An antibody against the toxin RelE, one replacement at a time

The antibody in this run covered a mixed surface on RelE, an addiction module toxin from Burkholderiales. On one side was a helix rich in lysine and arginine. Next to it lay a hydrophobic patch of isoleucine and phenylalanine, and beyond that a strand, a loop and the start of another helix brought together an arginine, a tyrosine and a glutamate.

The target sequence: MKIVLKTKTFDRWARKIIGAIELCNAAREIERGVYEADLGGGVCKKRIPLPGQGKSGGIRTIVAKKNKEAIIFIVGREKSYPGSDFSNVEQEAATIIAKSFEKADRNRLRVLVRAGILKELNCNE

The starting antibody Fv: VH: EVQLVQSGAEVKKPGASVKVSCKASGYSFTSDDSHWVRQAPGQGLEWIGYISIYSGRTTYRRKFQGRVTMTADTSTSTVYMELSSLRSEDTAVYYCARTWRNFDGLHYWGQGTLVTVSS VL: DVQVTQSPSSLSASVGDRVTITCRSSQSITDDDGDIDLSWYLHKPGKAPQLLIYEIIFLQSGVPDRFSGSGSGTDFTLTISSLQPEDFATYYCQQRDDDSVTFGQGTKVEIK

Co-folded model of the target and the binder:
Amino acid sequence: MKIVLKTKTFDRWARKIIGAIELCNAAREIERGVYEADLGGGVCKKRIPLPGQGKSGGIRTIVAKKNKEAIIFIVGREKSYPGSDFSNVEQEAATIIAKSFEKADRNRLRVLVRAGILKELNCNE
Amino acid sequence: EVQLVQSGAEVKKPGASVKVSCKASGYSFTSDDSHWVRQAPGQGLEWIGYISIYSGRTTYRRKFQGRVTMTADTSTSTVYMELSSLRSEDTAVYYCARTWRNFDGLHYWGQGTLVTVSS
Amino acid sequence: DVQVTQSPSSLSASVGDRVTITCRSSQSITDDDGDIDLSWYLHKPGKAPQLLIYEIIFLQSGVPDRFSGSGSGTDFTLTISSLQPEDFATYYCQQRDDDSVTFGQGTKVEIK
Repeated sequence: MKIVLKTKTFDRWARKIIGAIELCNAAREIERGVYEADLGGGVCKKRIPLPGQGKSGGIRTIVAKKNKEAIIFIVGREKSYPGSDFSNVEQEAATIIAKSFEKADRNRLRVLVRAGILKELNCNE
Repeated sequence: EVQLVQSGAEVKKPGASVKVSCKASGYSFTSDDSHWVRQAPGQGLEWIGYISIYSGRTTYRRKFQGRVTMTADTSTSTVYMELSSLRSEDTAVYYCARTWRNFDGLHYWGQGTLVTVSS
Repeated sequence: DVQVTQSPSSLSASVGDRVTITCRSSQSITDDDGDIDLSWYLHKPGKAPQLLIYEIIFLQSGVPDRFSGSGSGTDFTLTISSLQPEDFATYYCQQRDDDSVTFGQGTKVEIK
């Protein structure tokens, strides 16, 4: 399984909303090619259900999937929030962020985690 | 396309107040924070504070606490900054600026509003 | 309160030069300790500031890839790999913690 990482901003937002189990499951699904849309530029849209809320109450995420070492959650939005989809501006910005990691090897990713730019999620349990 | 359009230049006397508006057009998220930053002549950028547009919660730099009030009108996508008890050192260009999706950094900026405080 | 110091305060450079500007923070950015982050801006007289780099390394949309950010802990760097005529401006770093935003004092990049 690839390393599962989050941008600092996604992690800060996600702590209040979604647990590690749901994110790890989403990452496994993305590795199998299961996601709602390929946005190009190495990113996909992924819907993640929340416990006790059913499908209509989950979150939408943009996730970088092209790096051979890692799956990286970039930005999220609650499905119940007004404006239920990501705008073109948000998709473009997420693609630029994903490009920053596209060719990063494992050593570069470790540097970014150590610097606090990326946050690692332990999905091996 | 996000654009932030500010109200026009103002000339004030010491002790007066000024209220600068900043209207967002195009794409606008209510979850973003709206910041105010100024630059006095010959000086660097100085942060004043921010308002969370959705909640109305404000945080002001201590230097401005008690003199600044920020408000938002979500129905018109407009935020306001009011600075009272003006002094000559408050002469500056005042900018509104907004974050993007809680990412740090001021991603969108208004054109600036010159406020001149003349004795 | 976080304090941020830029160096140099000014520099002279020619088109095509590699330019490096540094920013030192009084507080370290660490894993899980809070929401401290750093961004870089370009500012020209009569224009609004322009975001170049946010969250240390991310390039803002529409900004050329000759701009890059790096650093960790207390020391951060903006690099312009090949200076262009439009890059003569004043540059600011900006650090944010949970409660406040602080700009560096600025670095003026002038034509040699």

All structures and binding outcomes here were computed, not measured. Residues are numbered sequentially along each chain, not by an antibody scheme. A script chose the replacements and applied them to the best design so far, called the parent sequence.

Trial 1 made light-chain I56F in CDR-L2, where the isoleucine rested against target I117. After this replacement, predicted affinity was far lower, and the parent sequence stayed. The variant could not be placed reliably on the target, so no contacts were available to explain the drop.

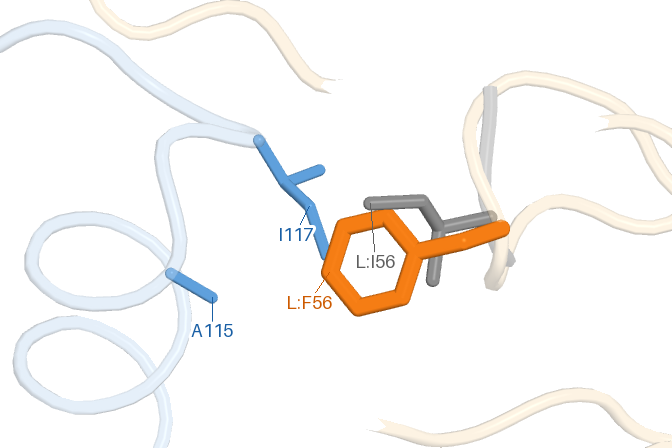
Light-chain I56F, overlaid on the earlier design's pose near target A115 and I117, with the old side chain gray, the new one orange and target residues blue. Only one of the repeated predictions is pictured each time, with dashes for its possible hydrogen bonds; the text counts only contacts that most of the models share.

Trial 2 made heavy-chain W100L in CDR-H3. The tryptophan lay along a target helix, against E90, A93 and I97. Binding was expected to increase, and the variant became the parent sequence. Leucine touched target V89 and E90, while heavy-chain F103 gained target A93 and lost T9. The smaller side chain may have let the loop settle more comfortably along the helix.

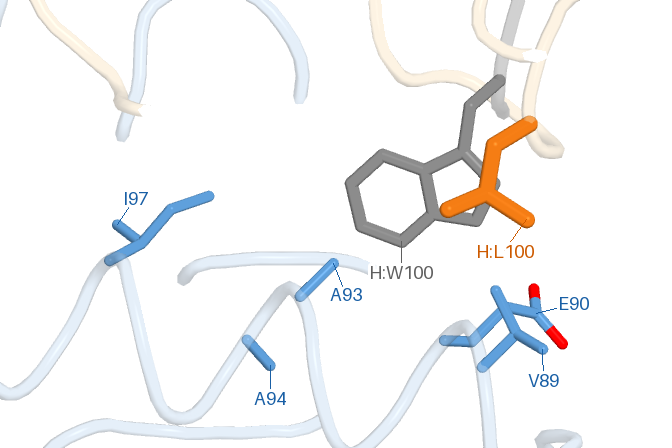
Heavy-chain W100L with target V89, E90, A93, A94 and I97.

Trial 3 made light-chain F58S, replacing a CDR-L2 ring nestled among target T7, I97 and F101. The variant was expected to fall far short of the parent sequence and was dropped. Serine only grazed target I97, and heavy-chain R101 lost its salt bridge to target E90. A small polar group probably could not cover this hydrophobic patch.

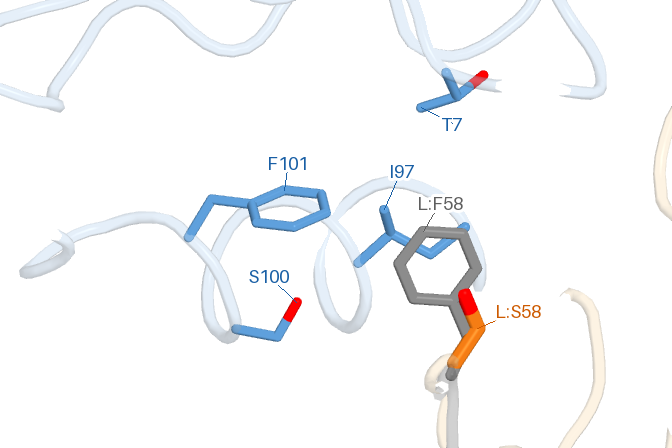
Light-chain F58S with target T7, I97, S100 and F101.

Trial 4 made light-chain G34S in CDR-L1, where glycine just brushed target K8 and K119. Predicted affinity was higher, and the replacement was kept. Serine itself made only faint contact with target K8, but neighboring light-chain D35 now lay against target R12. The benefit may have been indirect, since serine restricts a loop's backbone more than glycine does.

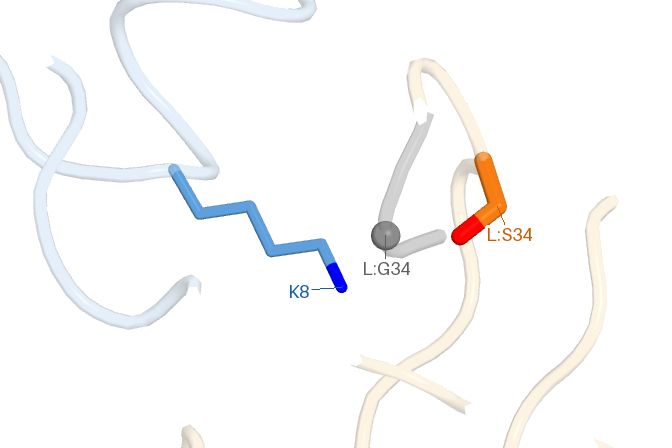
Light-chain G34S near target K8, with the old binder overlaid on the new pose.

Trial 5 made heavy-chain S31D, at a CDR-H1 position with no consistent target contact in the parent sequence. Binding was expected to stay about level, so serine remained. The aspartate found no lasting partner either, which likely explains why the added charge mattered so little.

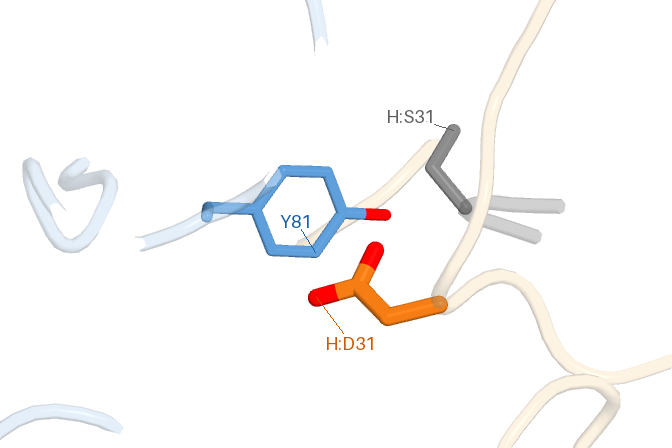
Heavy-chain S31D near target Y81.

Trial 6 made light-chain I57V, shortening a CDR-L2 side chain that touched target F101 and I117. The variant was predicted to bind less well than the parent sequence and was set aside. Valine held on to target I117 but no longer reached F101, suggesting that isoleucine's extra carbon helped span the two.

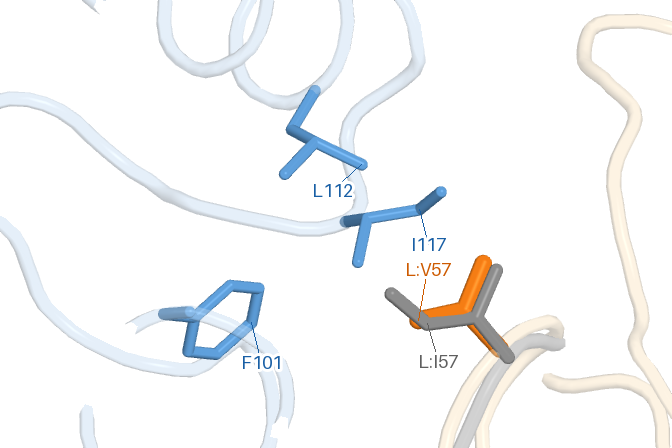
Light-chain I57V with target F101, L112 and I117.

Trial 7 combined heavy-chain R101H + light-chain D35Y + light-chain F58W. The CDR-H3 arginine formed a salt bridge with target E90 while lying close to the like-charged target R77. The CDR-L1 aspartate paired with target R12 and R15, and the phenylalanine touched target T7, I97, F101 and I117. After these replacements, computed affinity was lower, and none was kept. Histidine hydrogen-bonded to the backbone of target G76, tyrosine spread over target K8, D11, R12 and R15, and tryptophan kept the hydrophobic patch but lost T7. The new contacts may not have repaid the lost salt bridges, though no single replacement could be blamed.

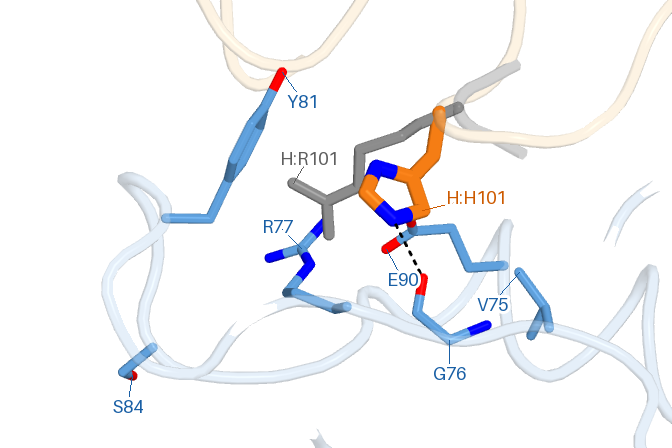
Heavy-chain R101H with target G76, R77, Y81 and E90.

Trial 8 combined heavy-chain Y54F + heavy-chain D104G + light-chain Y54W. The heavy-chain tyrosine, in CDR-H2, touched target Y81 and P82. The CDR-H3 aspartate formed a salt bridge with target R12, and the light-chain tyrosine, a framework residue, met target I97. Binding was expected to decrease sharply, and the parent sequence stood. Phenylalanine preserved the old contacts, tryptophan reached target A93, I96 and I97, and glycine only skimmed target T9. The lost charge, a floppier CDR-H3 or the bulk of tryptophan could each have contributed.

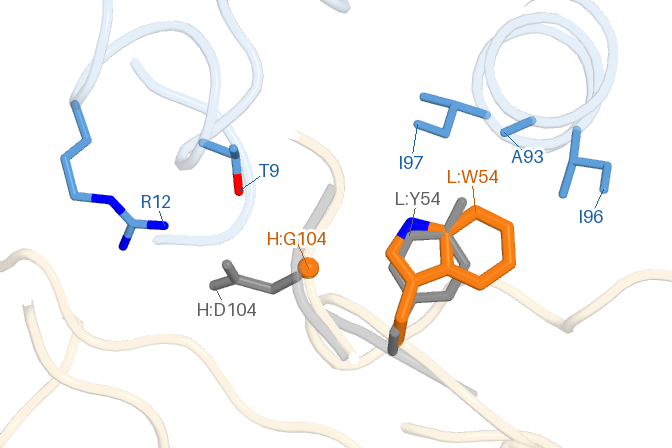
Light-chain Y54W and heavy-chain D104G with target T9, R12, A93, I96 and I97.

Trial 9 combined heavy-chain R101F + light-chain D35T + light-chain S61T. The arginine paired with target E90, the aspartate with target R12 and R15, and the CDR-L2 serine hydrogen-bonded to target E92. The variant was expected to roughly equal the parent sequence in binding and was not adopted. Phenylalanine settled against target V75, F86 and E90, light-chain T35 touched target R12, and light-chain T61 met target E92 and I96. New packing may have offset the lost polar interactions, so those salt bridges did not appear indispensable.

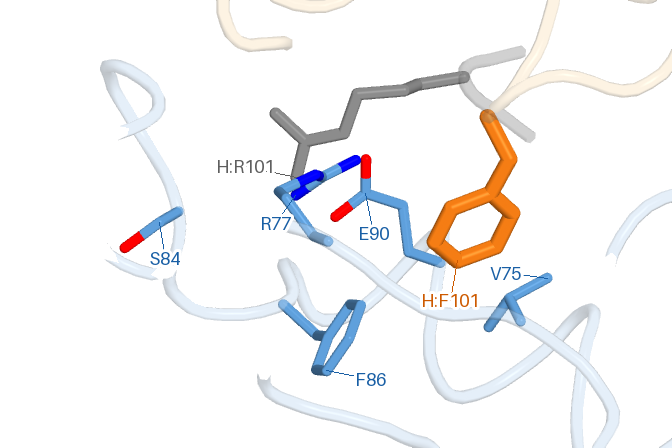
Heavy-chain R101F with target V75, R77, F86 and E90.

Trial 10 combined heavy-chain F29Y + heavy-chain S31D + light-chain D37Q, in CDR-H1 and CDR-L1. None of the old residues touched the target consistently. Predicted affinity was higher, and all three replacements entered the parent sequence. Tyrosine brushed target S87 and E90, aspartate formed a salt bridge with target R77 and leaned on Y81, and glutamine hydrogen-bonded to target T9. These new polar links plausibly helped, even though heavy-chain D104 lost its bridge to target R12. Heavy-chain S31D alone had changed little, so the gain apparently needed at least one of its companions.

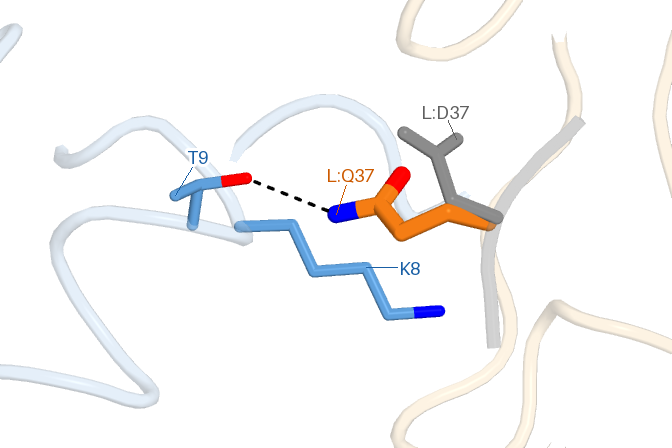
Light-chain D37Q with target K8 and T9.

Trial 11 made light-chain D33Y in CDR-L1, where aspartate hardly reached target R15. Binding was expected to remain level with the parent sequence, which was retained. Tyrosine made similarly slight contact, and light-chain D35 switched its salt bridge from target R12 to R15. The position seemed too peripheral to favor either side chain.

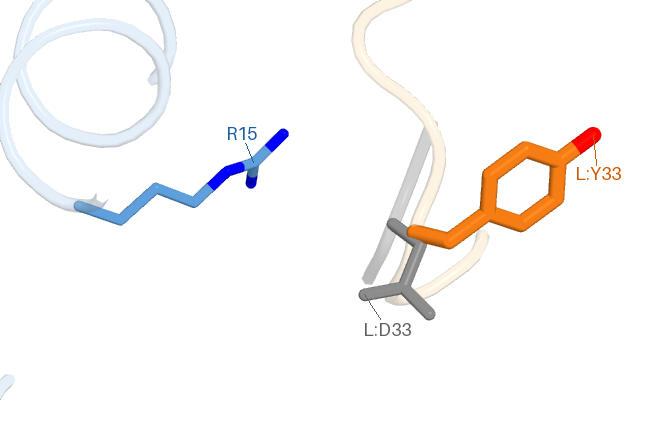
Light-chain D33Y near target R15.

Trial 12 combined heavy-chain N102F + light-chain D35T + light-chain Y54E. The CDR-H3 asparagine hydrogen-bonded to the backbone of target G76, the aspartate paired with target R12, and the tyrosine covered target I97. Given these replacements, the variant was expected to bind far more weakly than the parent sequence, and it was discarded. Phenylalanine touched target R77, F86 and E90, threonine stayed against target R12, and glutamate found no regular partner. Losing the backbone bond and placing a charge by the hydrophobic patch were both plausible costs, but the trial did not separate them.

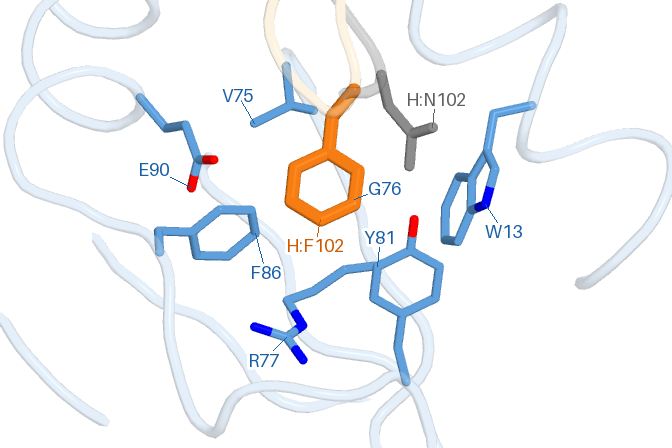
Heavy-chain N102F with target G76, R77, F86 and E90.

Trial 13 combined heavy-chain R101K + light-chain Y54F + light-chain I56V. The arginine, beside target R77, paired with E90 and by now also hydrogen-bonded to the target backbone at G83 and D85. The tyrosine touched target I97, and the isoleucine target I117. Modelled affinity was much lower, and the parent sequence stayed. Lysine only grazed target Y81 and E90, whereas phenylalanine met target I96 and I97 and valine kept I117. Heavy-chain D31 also lost its bridge to target R77. Lysine lacks arginine's broad array of hydrogen-bond donors, which may have mattered, although the light-chain replacements could have shared the cost.

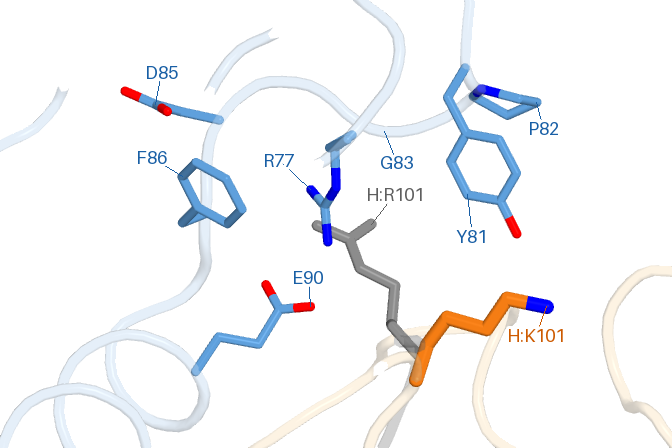
Heavy-chain R101K with target R77, Y81, G83, D85 and E90.

Trial 14 made light-chain I56F again, on the updated parent sequence, where isoleucine still rested on target I117. Binding was expected to stay about level, and isoleucine was retained. The ring touched target K8 and I117, while light-chain F58 lost I117 and light-chain D35 lost its bridge to target R12, perhaps an even trade. The contrast with trial 1 suggested that this replacement's effect depended on the surrounding sequence.

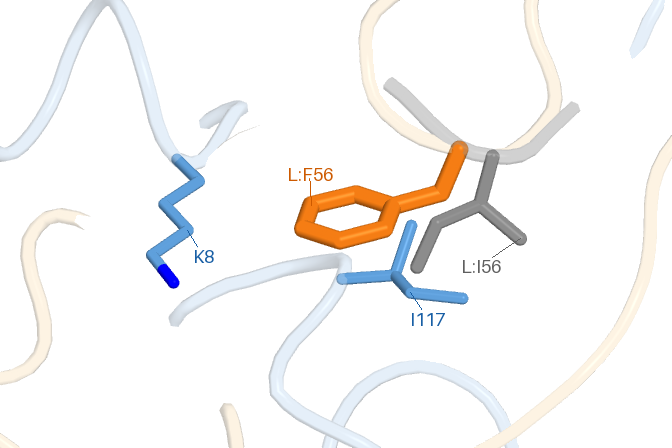
Light-chain I56F with target K8 and I117.

The best design was therefore the one from trial 10, carrying heavy-chain F29Y + S31D + W100L and light-chain G34S + D37Q. It was predicted to bind far better than the starting antibody, with a confidently modelled interface.

Its sequence: VH: EVQLVQSGAEVKKPGASVKVSCKASGYSYTDDDSHWVRQAPGQGLEWIGYISIYSGRTTYRRKFQGRVTMTADTSTSTVYMELSSLRSEDTAVYYCARTLRNFDGLHYWGQGTLVTVSS VL: DVQVTQSPSSLSASVGDRVTITCRSSQSITDDDSDIQLSWYLHKPGKAPQLLIYEIIFLQSGVPDRFSGSGSGTDFTLTISSLQPEDFATYYCQQRDDDSVTFGQGTKVEIK

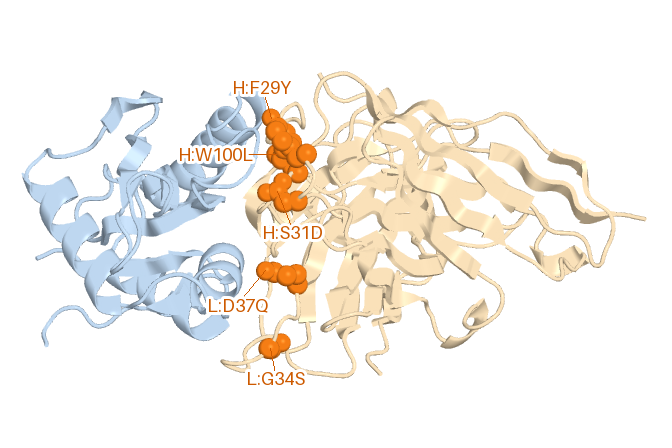
The final complex, with the target pale blue, the antibody pale orange and side chains that differ from the start as orange spheres.

For this target, the predictions favored ample hydrophobic cover over I97, F101 and I117, supplied by light-chain Y54, I56, I57 and F58 together with heavy-chain F103. Beside target V89 and E90, they preferred leucine to tryptophan at heavy-chain position 100. Around that core, they favored well-placed polar partners: heavy-chain R101 for target E90 and the nearby loop backbone, heavy-chain N102 for the backbone of target G76, heavy-chain D31 for target R77, light-chain Q37 for target T9 and light-chain D35 for target R12. Support for these came from combined replacements, and one variant did about as well with phenylalanine and threonine in place of heavy-chain R101 and light-chain D35. Serine was also preferred to glycine at light-chain position 34, despite its slight contact.

The clearest thing to avoid in the predictions was shrinking light-chain I57 or F58. Combinations that replaced light-chain Y54 along with a polar CDR-H3 residue also fared badly, even when each replacement looked conservative.